# Side-chain substitutions in a minibinder against RecO

The target was the DNA repair protein RecO from Synechococcales, possibly a single domain of it: MAKVRLIDVSLSLKASAIGERDRLLTVITPEEGITRLVVPGARRPGSSLAGAAPLRELRLLVASGRGSLGRVTQLEVRQTFAGLGQGLESLTAAQLLAELTLLLVQQGDPAPTSVELLRLHWQRLDQSAPGAQVLRETVAVAVQGTMHLLASGGLALPTDWCCGDHSPLAPPLGNWDWCCSFFPSEGFHRGRQPGAAMVLNGSELALLQRLQRQALPRRRADGDLMGPLPVWQRLLRLLRLWIGQHLQRQPRCLGFLEQLAANAANPQQASTRRSC

The starting binder had 94 residues: MDKEELIKAFQELVKELFKDIEKLRKRIEELTSDEDSREDVEEFKDMVKLLLELRIDRFKEKVKDDPDLVKEADKFLDKLKEIVDEYVEKFLKD

The predicted pose of the binder on its target:
């Protein structure tokens, strides 16, 4: 008898065509980690399995046969994350987090925390209000989501102590002279150090430390996100350097998001970089 | 939804799609400045198609009570995907 198993929670990370009518769906699940599934007939018009698309929350029934990938027999879309279509920036950020998850999570290894984190940050991207500040919100979610997924995958950014003297890093409030130095291979050293890839002031490090919490940091008066776009761009660059040092590949959408953010801040530079 | 609201919703959809297509066209041109970017362009093409699907899904939610309009939205999406494929294929031939 073919056994059918329930995957009650999954997040779709990738879907590619196979053959004329089918999809190969890559998901993350709490119990099985990264899992690849065949979705028969998913590309046929009117298919009941047409919901097998990337960047969705799915509930799946899967038939398991010997010597073959599992085959999806029933599919329920729990969340479409349709708001990710508000702009390229939100889509790029969601795809960045999917790509990072694929780099950090292995097939067959339970990953309930990574599923919870990815869902959380996709929901935030999905629910972002359109407007002039949507890019800043998007980059902030991408920065925090990246930090959270790295920590869950064992590559946490070490914001809380100095790599050189092994003492806690606690930037004093209001001290403009306080700084720390970031080295992608090691982490953070107290003060300004020669050869640092970046030097951060106390507010920037405090922001990184604050991002370990679940909530994004917002002002109490109006609920607006703390930190201007240039600060969030610097933190995104910092994470790119960390990932480049510690993973064999980088998420492609990390560079794309960084470029989209830079072009929005400097439209003149974006125009001059165009080539024919 | 009355007829005027439907027309306005469709006009906004088309306006936003053209803005996204223009941004993506610029990115494709930047990516193909290097010979080794073919895989990047194919991945970016798939992202374009996903974005188009997401925007059409939002439109379909607005018109969900009219199954004929839902079908027309799906046909429109298929045409948009064809256009993206043709544009990227033409670009990669150079």

The site was largely helical, including target residues from A82 to E99 and from R252 to N263. All structures and binding outcomes here were predicted by computer, not measured. Each design was compared with its parent sequence, the best found up to that point.

## Design 1: E30Q

E30Q improved predicted affinity and was carried forward. The starting binder had no reliable pose, whereas this one docked with Q30, in its first helix, grazing target Q259. So faint a contact hardly explained the gain.

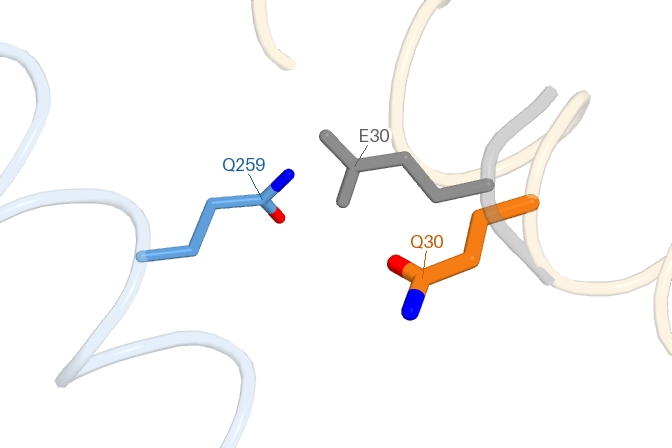
E30Q near target Q259, with the old binder laid onto the new pose (old side chain gray, new orange, target residues blue). These views use one predicted model apiece and draw its polar contacts as dashes; the text counts only contacts that most of the models share.

## Design 2: D20V and E43Y

Carrying D20V and E43Y, the binder was predicted to be far weaker, and the pair was rejected. D20 had rested against target L88, and E43, in the second helix, had formed a salt bridge with target R252. Tyrosine cannot replace that charge, but with no credible pose remaining, neither substitution could be singled out.

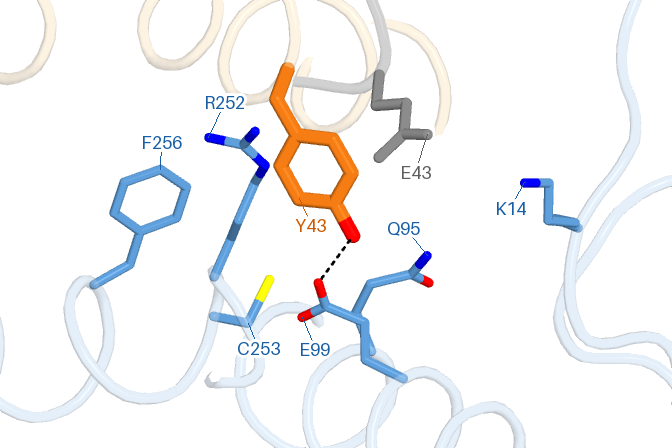
E43Y with target Q95, E99, R252 and F256.

## Design 3: K23Q

K23Q was expected to weaken the complex and was not kept. In the first helix, K23 had lain against target L88 and L260 and paired with target E89. Glutamine only brushed L88 and the pose shifted, suggesting that this parent relied on lysine's charge or reach.

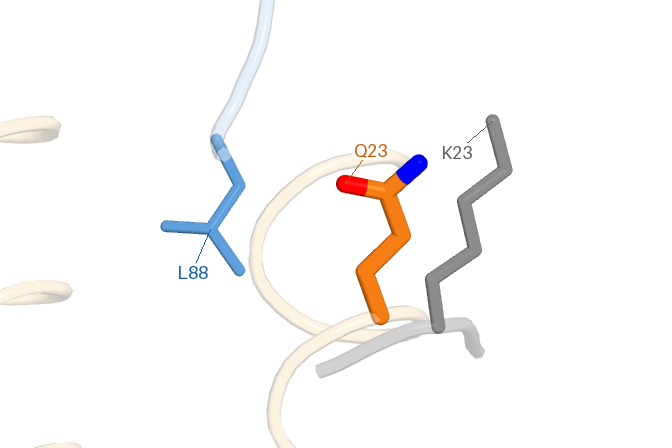
K23Q beside target L88, with the old binder laid onto the new pose.

## Design 4: R27M and L31R

R27M with L31R was modelled as strongly favorable and gave the new parent sequence. In a shifted pose, M27 extended the old arginine's packing from target F256 to Q259 and L260. In the following loop, where leucine had made no lasting contact, R31 took over R27's hydrogen bond to the target R252 backbone and also engaged F256 and Q259. The pair probably supplied nonpolar cover while preserving a donor.

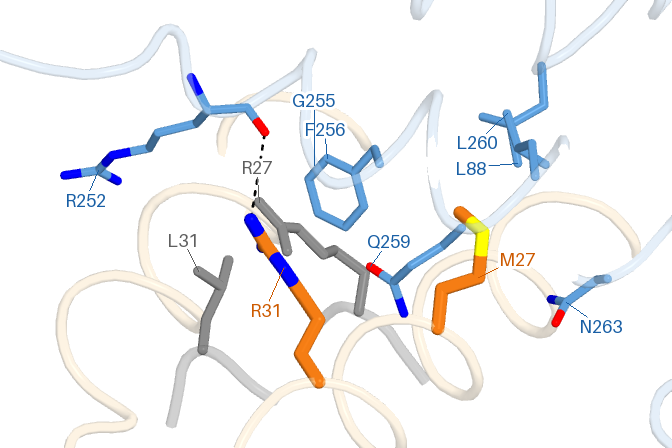
R27M and L31R with target R252, F256, Q259 and L260.

## Design 5: L24M, E39P and R58K

In our computational screen, L24M, E39P and R58K together weakened predicted binding and were discarded. M24 kept leucine's contact with target L88 but lost F256. In the second helix, P39 gave up a backbone hydrogen bond to target R252, and K58 lost arginine's bond to target Q86. Any of these losses could have mattered.

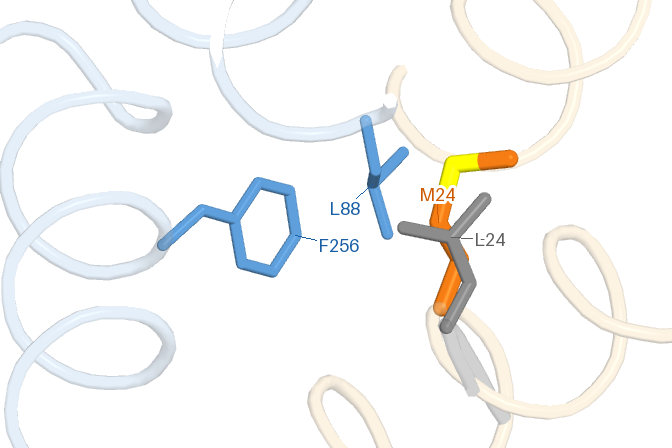
L24M with target L88 and F256.

## Design 6: R55L

R55L greatly reduced predicted affinity and was rejected. From the second helix, R55 had hydrogen-bonded to the backbone of target G85 and Q86. Leucine, whose side chain has no donor, made no stable contact, and binder E43 also lost its bridge to target R252. This backbone patch appeared to favor a polar partner.

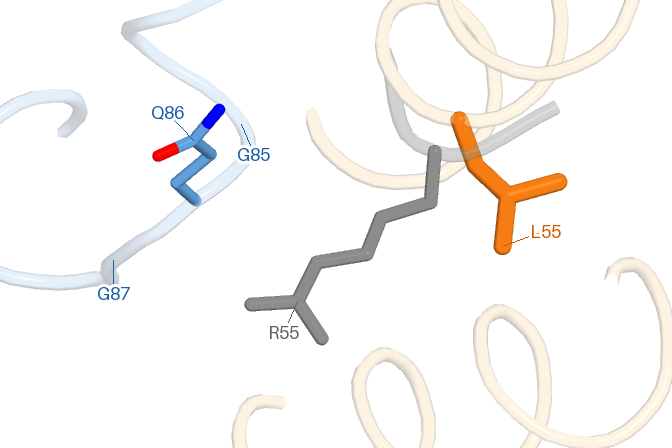
R55L beside target G85, Q86 and G87.

## Design 7: K23Q and E72M

With K23Q and E72M, the binder was predicted to match the parent sequence, which was retained. Q23 still packed against target L88, though the bridge to E89 was gone, and position 72, in the third helix, stayed clear of the target. The bridge seemed less important in this background.

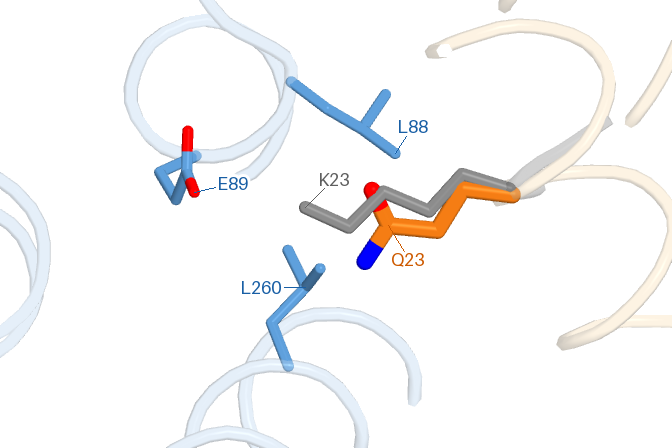
K23Q with target L88, E89 and L260.

## Design 8: E53A and R55Q

E53A and R55Q were expected to weaken the complex and were dropped. A53, in the second helix, lost glutamate's salt bridge to target R23. Q55 bonded to the backbone of target G85 but no longer to Q86. Either lost interaction could have been responsible.

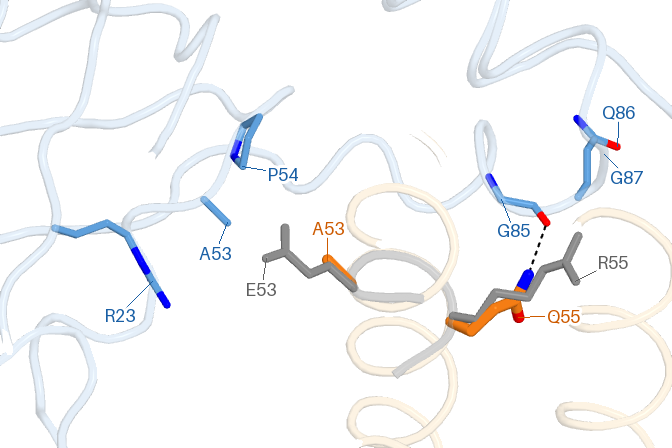
R55Q and E53A with target R23, G85 and Q86.

## Design 9: D20E, L51R and D57E

D20E, L51R and D57E were computed to be highly unfavorable and were rejected. D20 had grazed target L88, L51 had packed against target L91, and D57 had paired with target R56; afterwards, no dependable pose emerged. Putting arginine against a hydrophobic patch was a plausible cause, as the other substitutions preserved charge.

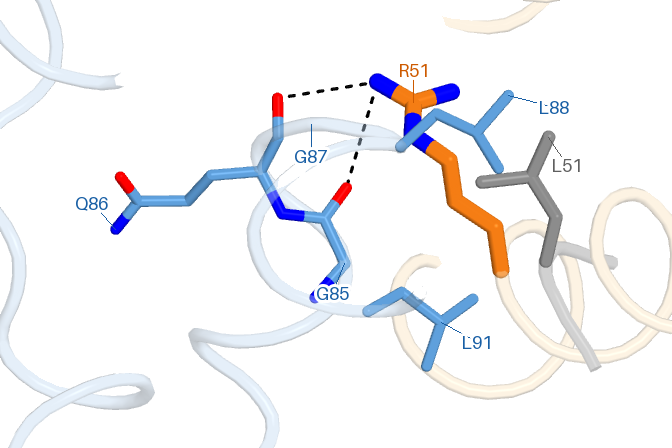
L51R with target G85, L88 and L91.

## Design 10: E35P and R55K

The screen predicted stronger binding for E35P with R55K, and both were adopted. Position 35, at the start of the second helix, made no persistent contact either way. K55 kept the hydrogen bond to the target G85 backbone but lost Q86, while binder D20, L54 and D57 gained packing on target G87, L91 and T80, respectively. Proline often suits the start of a helix, but its contribution was not isolated.

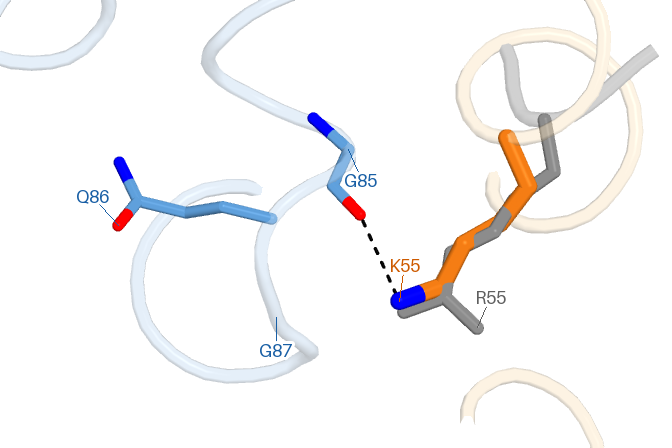
R55K beside target G85, Q86 and G87.

## Design 11: K26A, M47E and D57S

K26A, M47E and D57S sharply lowered predicted affinity and were discarded. M47, in the second helix, had packed against target L91 and C253; glutamate lay against R252 instead, in a shifted pose. A26 lost faint contacts with target T272 and R273, and S57 lost target R56 and T80. A charge at position 47 probably suited the nonpolar surface poorly, though the other losses may have contributed.

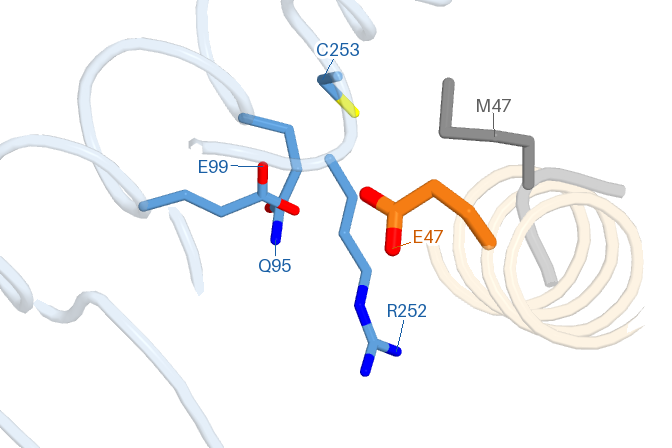
M47E near target R252 and C253, with the old binder laid onto the new pose.

## Design 12: K23Q, E39Q and L50V

Carrying K23Q, E39Q and L50V, the binder was modelled as no different from the parent sequence, which stayed. Q23 again lost the bridge to target E89, and Q39, like glutamate, just reached target R252. The shorter V50 lost target Q95 but kept P54, L55 and L91, apparently enough hydrophobic contact.

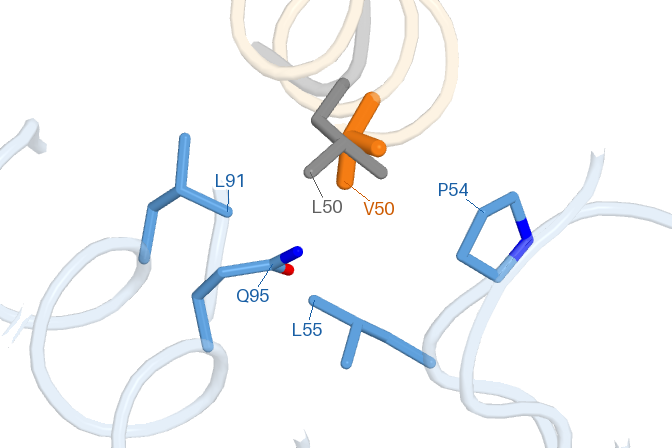
L50V with target P54, L55, L91 and Q95.

## Design 13: K26E and M47D

K26E and M47D were expected to weaken the complex and were not kept. E26 traded marginal contacts with target T272 and R273 for one with A270. D47 formed a salt bridge with target R252, but this apparently did not compensate for methionine's lost packing on L91 and C253.

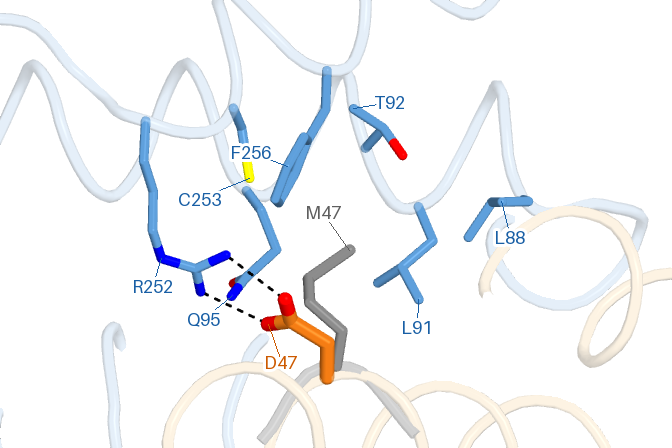
M47D with target L91, R252 and C253.

## Design 14: K23Q, L24F and K55R

K23Q, L24F and K55R had essentially no predicted effect, so the parent sequence stood. As the pose shifted, Q23 replaced the bridge to target E89 with a hydrogen bond, and R55 regained the target Q86 backbone. F24, however, lost leucine's contact with target F256. Gains and losses may have cancelled.

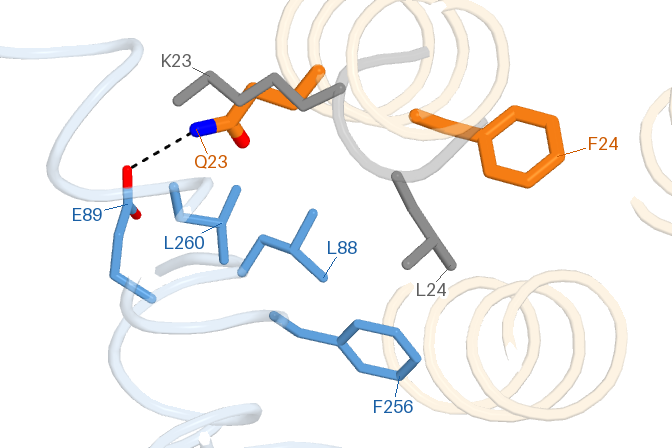
K23Q and L24F with target L88, E89, F256 and L260.

## Design 15: K23Q, F44L and M47L

K23Q, F44L and M47L were predicted to strengthen binding and were carried forward. Q23 hydrogen-bonded to target E89 and packed against L88 and L260. In the second helix, L44 reached target F256, where phenylalanine had made no sustained contact. L47 gave up target C253 but kept L91 and added L88, T92 and Q95. Better hydrophobic fit was a likely explanation, though no substitution could be credited alone.

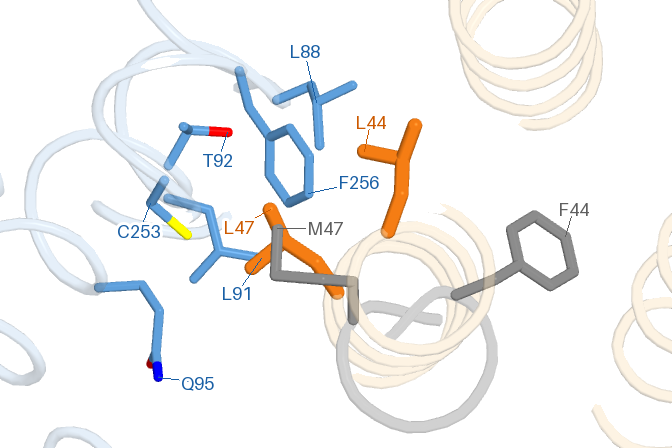
M47L and F44L with target L88, L91, T92, Q95 and F256.

## Design 16: E43A, D57E and I83M

E43A, D57E and I83M left predicted affinity about the same and were not adopted. A43 kept contact with target F256 and lost the bridge to R252, but also removed a negative charge near target E99, perhaps an even trade. Binder positions 57 and 83 stayed off the interface.

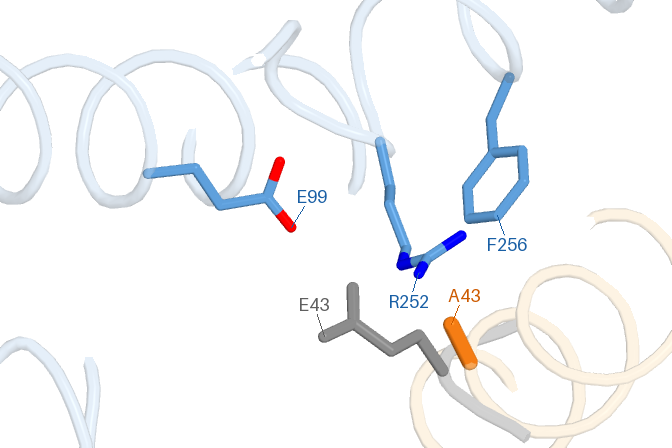
E43A with target E99, R252 and F256.

## Design 17: Q30F and L51G

With Q30F and L51G, the binder was predicted to be weaker, and both were rejected. F30 still lay against target Q259 but lost glutamine's hydrogen bonds to Q259 and N263. G51 only skimmed target L91, where leucine had covered G85, G87, L88 and L91. Both losses were plausible causes.

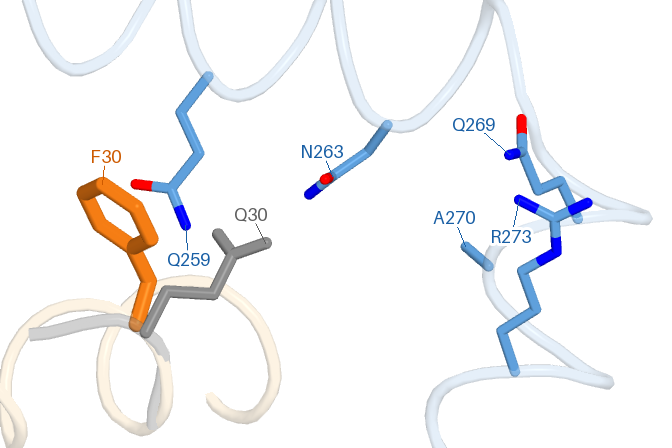
Q30F with target Q259 and N263.

## The final design and the preferences of the site

Design 15 was the best overall, with a confidently modelled interface and far better predicted binding than the start. It carried K23Q, R27M, E30Q, L31R, E35P, F44L, M47L and R55K: MDKEELIKAFQELVKELFKDIEQLRKMIEQRTSDPDSREDVEELKDLVKLLLELKIDRFKEKVKDDPDLVKEADKFLDKLKEIVDEYVEKFLKD

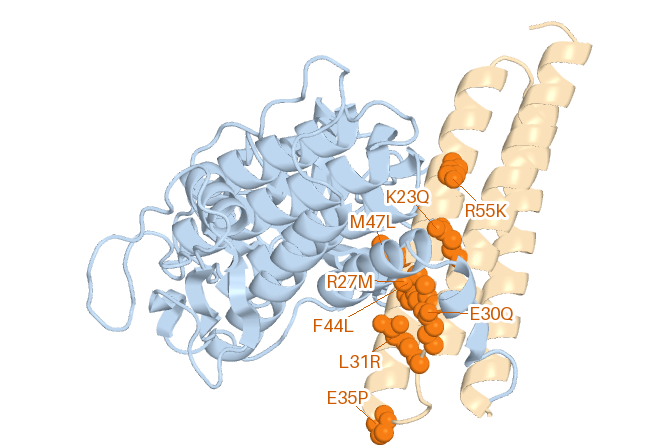
The final complex, with the target pale blue, the binder pale orange and side chains differing from the start as orange spheres.

The predictions favored a hydrophobic center. Binder L47, V48, L50, L51 and L54 covered the patch around target L88 and L91, while binder M27 and L44 packed against target F256.

Polar side chains were favored at the edges: glutamine at binder position 30 and arginine at 31 for target Q259, and long, basic residues at 55 and 58 beside the backbone around target G85. Lysine or glutamine at position 23 met target E89, with glutamine tolerated only in later backgrounds. Binder E39, D40 and E43 surrounded target R252, although not every salt bridge appeared necessary.

The predictions argued against leucine at binder position 55 and, less directly because other substitutions accompanied them, against acids at 47 and arginine or glycine at 51.